Reshaping a nanobody against CutA

The target is the bacterial cation tolerance protein CutA: MEDQAIVVLVTAPDMETGREIGRILVEKKLAACANVISPVNSLFTWEGKINDEQEVLLIIKSRLSIFQDRLLPAILELHPYQVPEVLALPVLVGNPAYLEWIAESTAGEL

The starting nanobody is: QVQLQESGGGLVQAGGSLRLSCAVSGIIFKDYLNYWYRQAPGKQRELVAIIGRSGFIYYADSAKGRFTISRDNTKNTVYLQMDNLKPEDTAVYYCNARRQRSPYWGQGTQVTVSS

Folding the sequences together gives this model.
Amino acid sequence: MEDQAIVVLVTAPDMETGREIGRILVEKKLAACANVISPVNSLFTWEGKINDEQEVLLIIKSRLSIFQDRLLPAILELHPYQVPEVLALPVLVGNPAYLEWIAESTAGEL
Amino acid sequence: QVQLQESGGGLVQAGGSLRLSCAVSGIIFKDYLNYWYRQAPGKQRELVAIIGRSGFIYYADSAKGRFTISRDNTKNTVYLQMDNLKPEDTAVYYCNARRQRSPYWGQGTQVTVSS
Repeated sequence: MEDQAIVVLVTAPDMETGREIGRILVEKKLAACANVISPVNSLFTWEGKINDEQEVLLIIKSRLSIFQDRLLPAILELHPYQVPEVLALPVLVGNPAYLEWIAESTAGEL
Repeated sequence: QVQLQESGGGLVQAGGSLRLSCAVSGIIFKDYLNYWYRQAPGKQRELVAIIGRSGFIYYADSAKGRFTISRDNTKNTVYLQMDNLKPEDTAVYYCNARRQRSPYWGQGTQVTVSS
């Protein structure tokens, strides 16, 4: 439980931004992997109006122990939104070899 | 209206230095992420460096150790100091500012590095 694997969901305005964020997080060992999915239609109310925006979704694999002090701040610095969507979900169970790979891929500092 | 103007490009010999500037008007500059990109003829645009709102800095591998991004919020200007230039650095360099969904691009400045 201390090194709980997590999936972090992040939306970004376009594929270029999403790929840049994902690449940098992996390079810095803050994520083991980042999937970038497009298109995503984001529906939400803002200032009394329903908005329908196309975005991309990042699915980031990482560890809970580095989320608050390292991963989240890095995402916030790289993200063009002032209040970006960044949600961490625990991985309840998974392929043990893959979970070990997540831990190994995020263990070092570069 | 938001405008970005690059300057400081030109012809330089290999091993030389240039300092690019990107003057930004029409926005509250410190709220933006700032980027330098470059594009060589016939190639795709590539990221060179990022400076974040609170000073976080990222360099692409091609720039590490040779280029320095910085920002002067009092002059609303982003800089790219380029040292030890190589012919491979020849490209048009673009500054970019992003906040929310609105990217703003400069016109580009040519950097040519002769061998």

The site on CutA is rich in acidic residues. Its helices present Glu16, Glu20, Glu27 and Glu77 alongside the hydrophobic Ile24 and Leu78, a strand adds Glu53 and Glu55, and a loop from His79 to Gln82 offers rings to pack against and backbone groups for hydrogen bonding. The nanobody meets this surface with all three binding loops (CDR1, CDR2 and CDR3) and part of its framework. Its residues are numbered sequentially, without an antibody numbering scheme.

All structures and outcomes here are computed predictions, untested by experiment. Each design is built from, and compared with, the parent sequence, meaning the best one so far.

The first design changes isoleucine 50 to arginine in CDR2, and predicted affinity falls sharply. The isoleucine only grazes CutA's Ile24 and Leu78, and with arginine the nanobody cannot be placed confidently on the target. A long, charged side chain probably suits these hydrophobic neighbours poorly, however acidic the wider site.

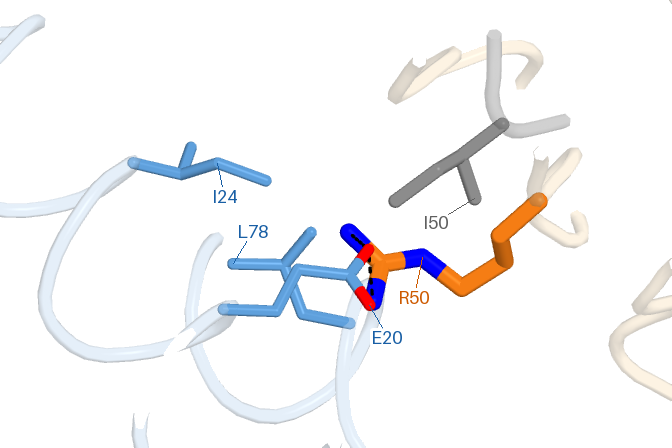
Isoleucine 50 to arginine near CutA's Glu20, Ile24 and Leu78, with the old side chain gray, the new one orange and target residues blue. Dashes in these pictures mark polar contacts in a single prediction; only those that persist from model to model count as bonds in the text.

Changing phenylalanine 56 to leucine, also in CDR2, gives a design far inferior by the score. The parent's ring rests against the target's Lys28, Glu77 and Leu78, whereas the variant has no reliable binding geometry. Leucine is also hydrophobic, so the ring's size or flatness may be what counts.

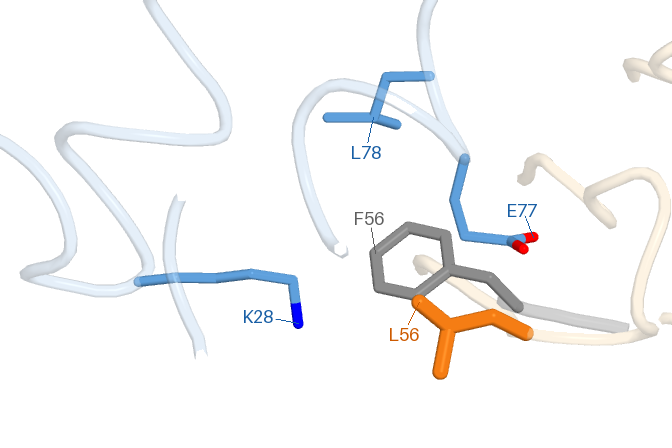
Phenylalanine 56 to leucine, with CutA's Lys28, Glu77 and Leu78.

With tyrosine 35 to phenylalanine in CDR1, the modelled interface deteriorates. The tyrosine makes only glancing contact with CutA's Glu20 and Leu78, yet removing its hydroxyl leaves the nanobody's placement uncertain. The contacts do not explain this loss.

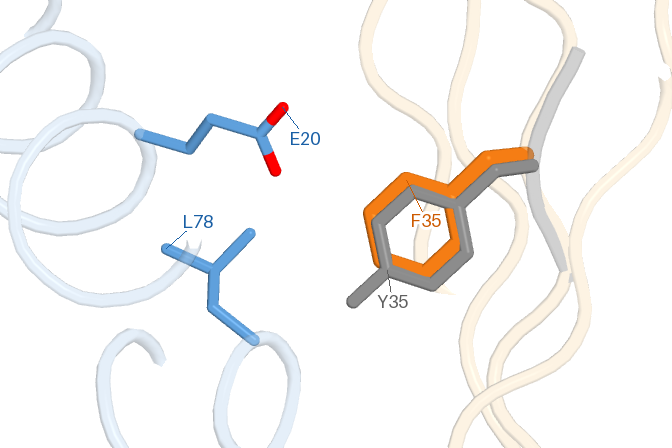
Tyrosine 35 to phenylalanine beside the target's Glu20 and Leu78.

Next comes tyrosine 58 to phenylalanine in CDR2, and predicted affinity falls steeply. The tyrosine lies against the target's Ile24 and hydrogen-bonds to its Glu27. Phenylalanine lacks the hydroxyl for that bond, a likely cause, although the variant's own contacts cannot be read with confidence.

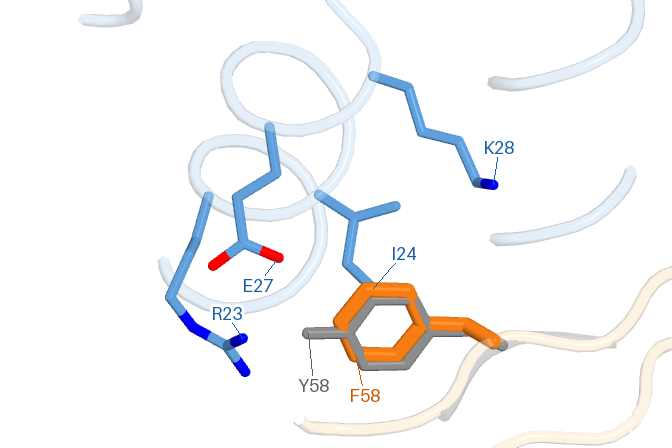
Tyrosine 58 to phenylalanine, with CutA's Arg23, Ile24, Glu27 and Lys28.

When the substitution is phenylalanine 56 to arginine, the modelled interface deteriorates badly. Arginine could in principle pair with CutA's Glu77, but no dependable arrangement emerges. Giving up the ring's packing and bringing positive charge near the target's Lys28 may both contribute.

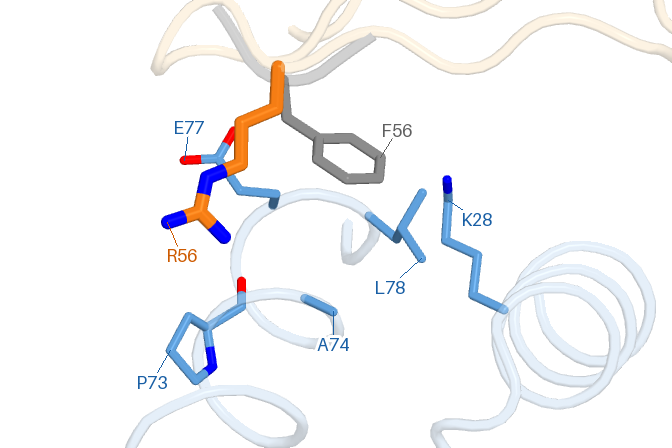
Phenylalanine 56 to arginine, overlaid on the parent's pose, with CutA's Lys28, Glu77 and Leu78.

One design combines tyrosine 35 to arginine, glycine 52 to threonine and tyrosine 58 to phenylalanine. It is far inferior by the score, and its position on CutA is unresolved. In the parent, Tyr35 brushes the target's Glu20 and Leu78, and Gly52 in CDR2 brushes its Glu77. The change at 58 is already costly alone, so little can be concluded about the other two.

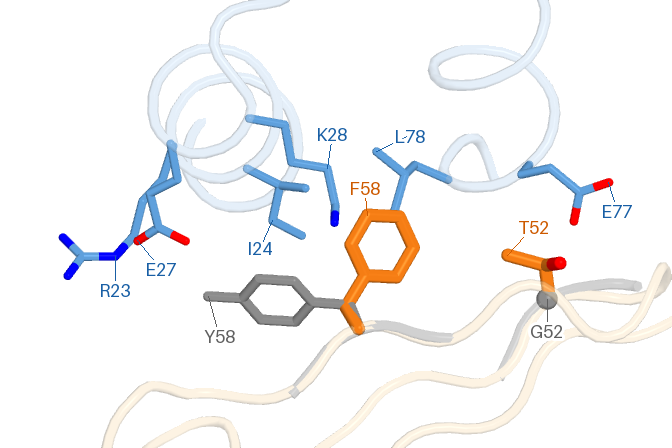
Tyrosine 58 to phenylalanine and glycine 52 to threonine, overlaid on the parent's pose, with CutA's Ile24, Glu27 and Glu77.

Changing only glycine 52 to arginine makes predicted affinity fall a long way. The light contact with CutA's Glu77 gives way to a complex too uncertain to interpret. The charges are complementary, but arginine is probably too large for the space beside the glycine.

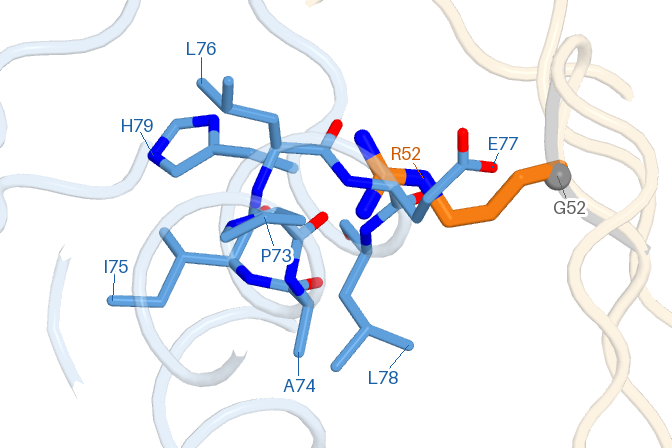
Glycine 52 to arginine, superimposed on the parent's pose, with target residues Pro73 through His79.

Aspartate 31 to serine, tyrosine 35 to aspartate and arginine 53 to asparagine come together, and the modelled interface deteriorates severely, with no trustworthy placement. The two original CDR1 residues touch the target lightly, while Arg53 in CDR2 hydrogen-bonds to the backbone of CutA's Leu76, His79 and Tyr81. Asparagine may not reach that far, and aspartate at 35 may repel the target's Glu20, but the effects cannot be separated.

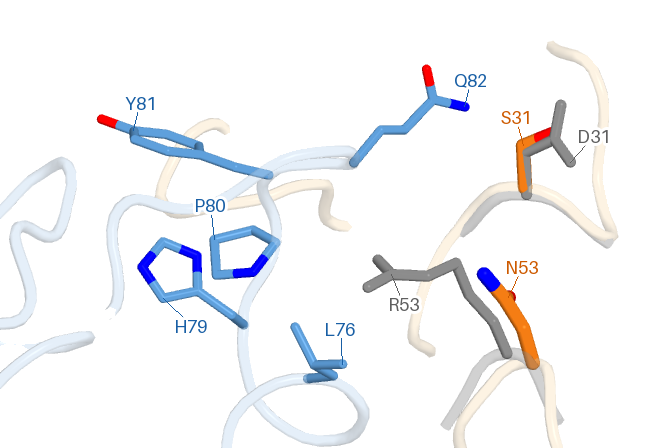
Arginine 53 to asparagine and aspartate 31 to serine, overlaid on the parent's pose, with CutA's Leu76 and His79 through Gln82.

A design with phenylalanine 56 to tryptophan, glutamine 100 to valine and arginine 101 to proline is greatly inferior by the score. In the parent's CDR3, Gln100 lies along CutA's Pro80 to Gln82, and Arg101 forms a salt bridge with its Glu55 and a hydrogen bond with its Tyr81. Proline's side chain can make neither and constrains the backbone. Still, the variant has no convincing pose, and any of the three substitutions could be responsible.

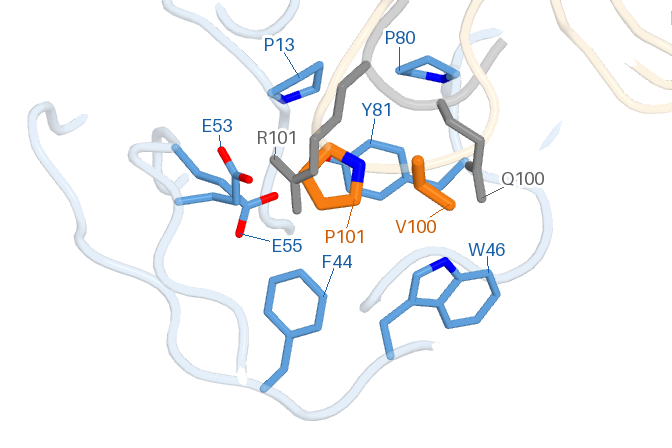
Arginine 101 to proline and glutamine 100 to valine, with CutA's Glu53, Glu55, Pro80 and Tyr81.

With glutamine 100 to tyrosine alone, predicted affinity falls heavily. The glutamine shares a backbone-to-backbone hydrogen bond with the target's Pro80, leans on its Tyr81 and hydrogen-bonds to the backbone of its Gln82. The variant cannot be positioned reliably, perhaps because a bulky ring disturbs this close fit.

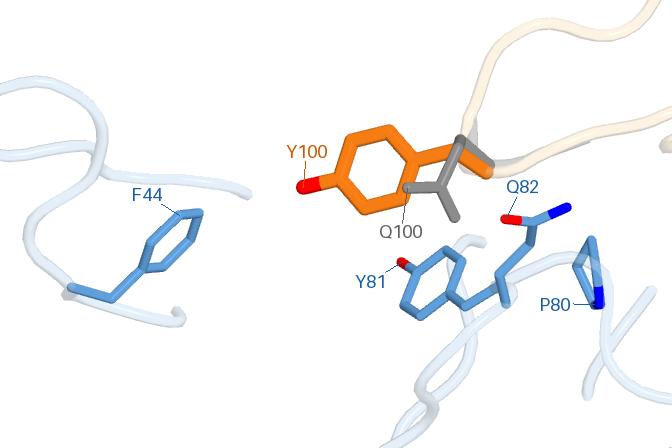
Glutamine 100 to tyrosine among CutA's Phe44, Pro80, Tyr81 and Gln82.

Changing glutamine 100 to glutamate makes predicted affinity rise. Glutamate has nearly the same shape and keeps the same contacts with CutA's Pro80, Tyr81 and Gln82, while the nanobody's Arg101 gains packing against the target's Pro13. The preserved shape may explain why it fits, though the contacts show no direct role for the new charge. Glu100 joins the parent sequence.

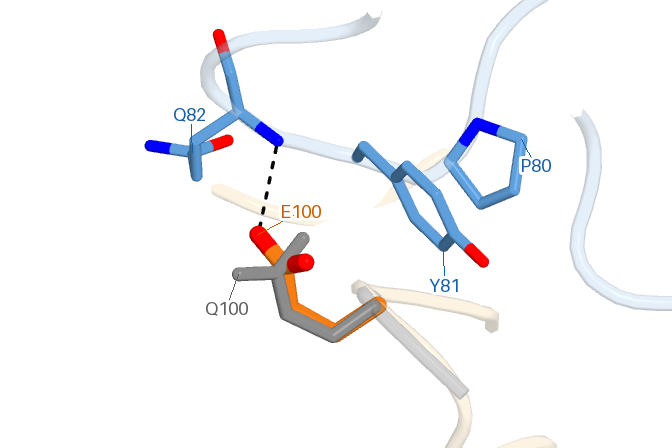
Glutamine 100 to glutamate, with the target's Pro80, Tyr81 and Gln82.

On this parent, arginine 53 to lysine, glycine 55 to proline and phenylalanine 56 to lysine make the modelled interface deteriorate drastically, leaving no clear binding mode. Beforehand, Arg53 bonds to the backbone of CutA's Leu76 and His79, Gly55 skims its Glu77, and Phe56 supplies ring packing. Altered hydrogen bonding, a stiffer CDR2 and the missing ring are all plausible causes.

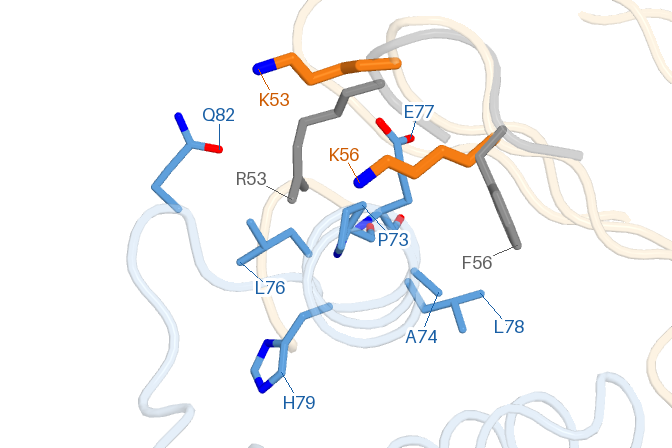
Phenylalanine 56 to lysine and arginine 53 to lysine, superimposed on the parent's pose, with CutA's Leu76 through His79.

With glycine 52 to serine, predicted affinity rises sharply. Where glycine hardly reaches CutA's Glu77, serine packs against it and donates a hydrogen bond. Some packing is lost elsewhere, between the nanobody's Leu33 and the target's Pro80, and between its Phe56 and the target's Lys28 and Leu78. A small donor apparently fits where arginine does not, and outweighs those losses. Ser52 is carried forward with Glu100.

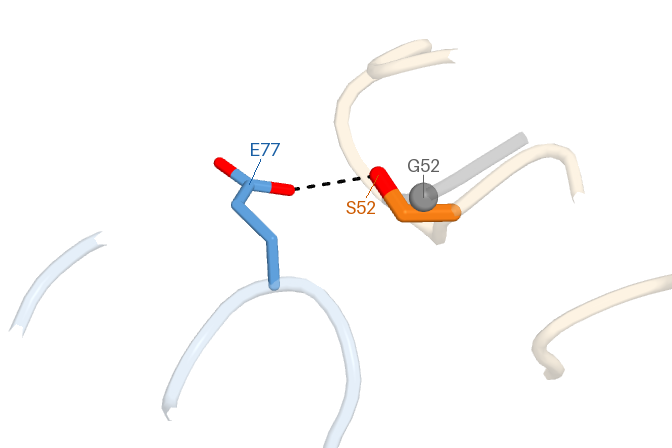
Glycine 52 to serine beside CutA's Glu77.

Tyrosine 58 to phenylalanine returns on the updated parent and is inferior by the score. The ring still meets CutA's Ile24 but loses the hydrogen bond to its Glu27, as well as the packing against its Lys28 that tyrosine makes in this parent. The nanobody's Asp61 also ends up near that same Glu27, so repulsion may compound the missing bond.

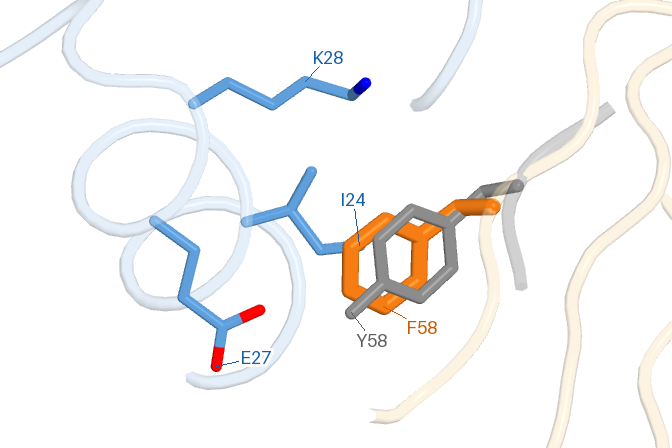
Tyrosine 58 to phenylalanine, with the target's Ile24, Glu27 and Lys28.

Changing tyrosine 58 to isoleucine causes a large fall in predicted affinity. Isoleucine keeps contact with CutA's Ile24 and Lys28 and adds its Leu78, but cannot hydrogen-bond to its Glu27. Extra hydrophobic contact seems a poor exchange for a ring bearing a donor.

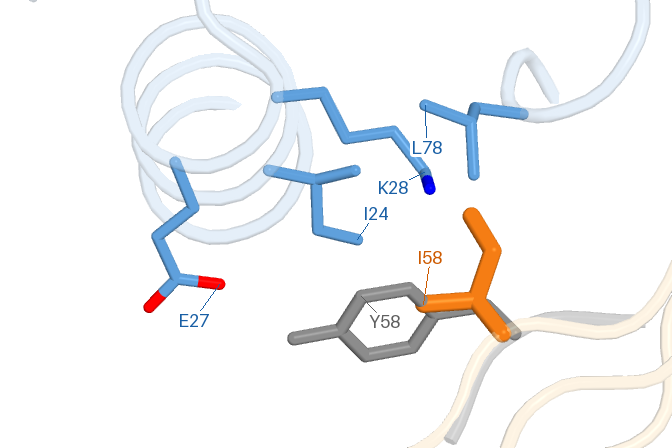
Tyrosine 58 to isoleucine, with CutA's Ile24, Glu27, Lys28 and Leu78.

In CDR3, arginine 98 to glutamine, glutamate 100 to aspartate and arginine 101 to tyrosine give a design far inferior by the score, with no well-defined pose. The parent's Arg98 forms salt bridges with CutA's Glu16 and Glu20 and hydrogen-bonds to its Thr17, while Arg101 pairs with its Glu55. Removing both positive charges probably hurts, although the shorter side chain at 100 could contribute.

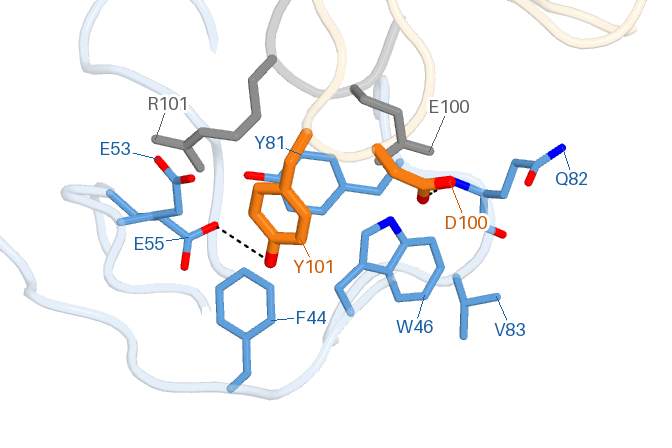
Arginine 101 to tyrosine and glutamate 100 to aspartate, with CutA's Glu53, Glu55, Tyr81 and Gln82.

Tyrosine 58 to tryptophan leaves predicted affinity essentially unchanged. Tryptophan keeps the packing against CutA's Ile24 and the hydrogen bond to its Glu27, though not the contact with its Lys28. Elsewhere, the nanobody's Leu47 and Phe56 pick up the target's Glu20 and Leu78, respectively. This supports the idea that position 58 needs an aromatic donor. The parent sequence keeps tyrosine.

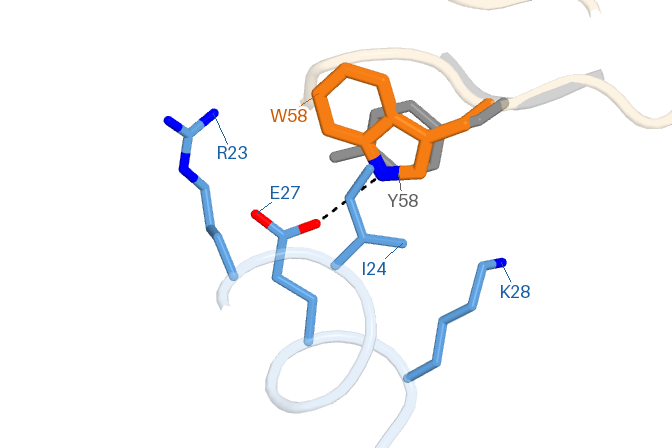
Tyrosine 58 to tryptophan near the target's Arg23, Ile24, Glu27 and Lys28.

With phenylalanine 29 to isoleucine and lysine 30 to arginine in CDR1, plus proline 103 to serine in CDR3, the modelled interface improves. None of these positions contacts CutA consistently, before or after, but the nanobody's Leu33 gains packing against the target's His79 and Pro80. The effect may be indirect, through loop shape, and cannot be assigned to one substitution. All three are kept.

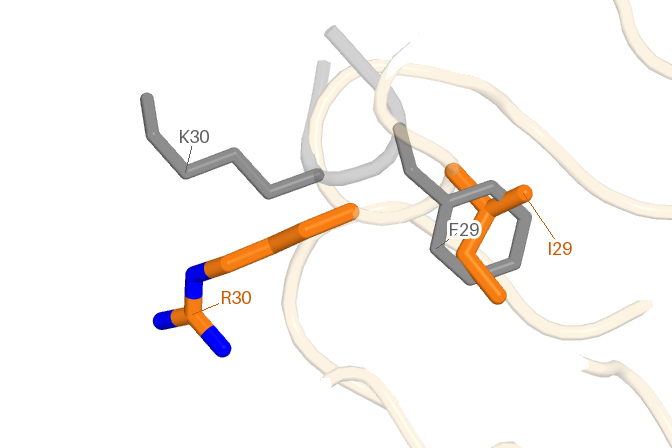
Phenylalanine 29 to isoleucine and lysine 30 to arginine, with no target residue close enough to draw.

The best design overall carries Ile29, Arg30, Ser52, Glu100 and Ser103. It is far superior to the start by the score, and its interface is predicted with confidence.

Its sequence is: QVQLQESGGGLVQAGGSLRLSCAVSGIIIRDYLNYWYRQAPGKQRELVAIISRSGFIYYADSAKGRFTISRDNTKNTVYLQMDNLKPEDTAVYYCNARRERSSYWGQGTQVTVSS

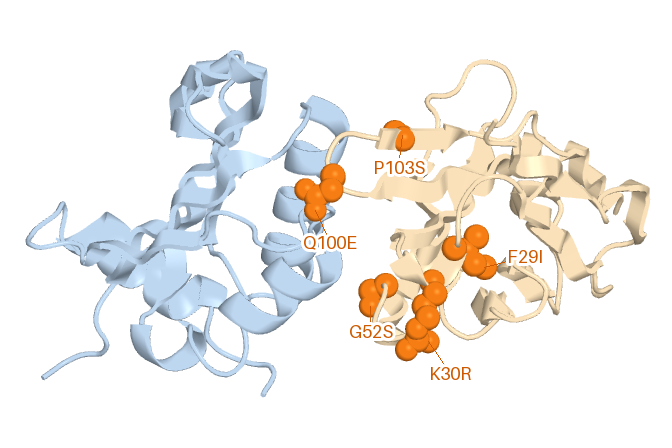
The final complex, with CutA pale blue, the nanobody pale orange and side chains that differ from the start as orange spheres.

The predictions favor a binder that meets CutA's glutamates with well-placed positive charges and hydrogen-bond donors. Nanobody Arg98 pairs with target Glu16 and Glu20, and nanobody Arg101 with target Glu53 and Glu55. The framework's Arg45 and Tyr37, never varied here, also engage target Glu16 and Glu20, respectively. In CDR2, the preference is for a small donor at 52, joining Ser54 at CutA's Glu77, for phenylalanine at 56, and for tyrosine or tryptophan at 58, spanning CutA's Ile24 and Glu27. The target's His79 to Gln82 loop is held by the binder's Leu33, Arg53 and position 100, where glutamate fares best among the residues tried.

The predictions disfavor adding arginine simply because the site is acidic: at binder positions 50, 52 and 56 it is very costly. They also argue against a bulky ring at 100, removing the hydroxyl at 35, and trading the donor at 58 for purely hydrophobic contact.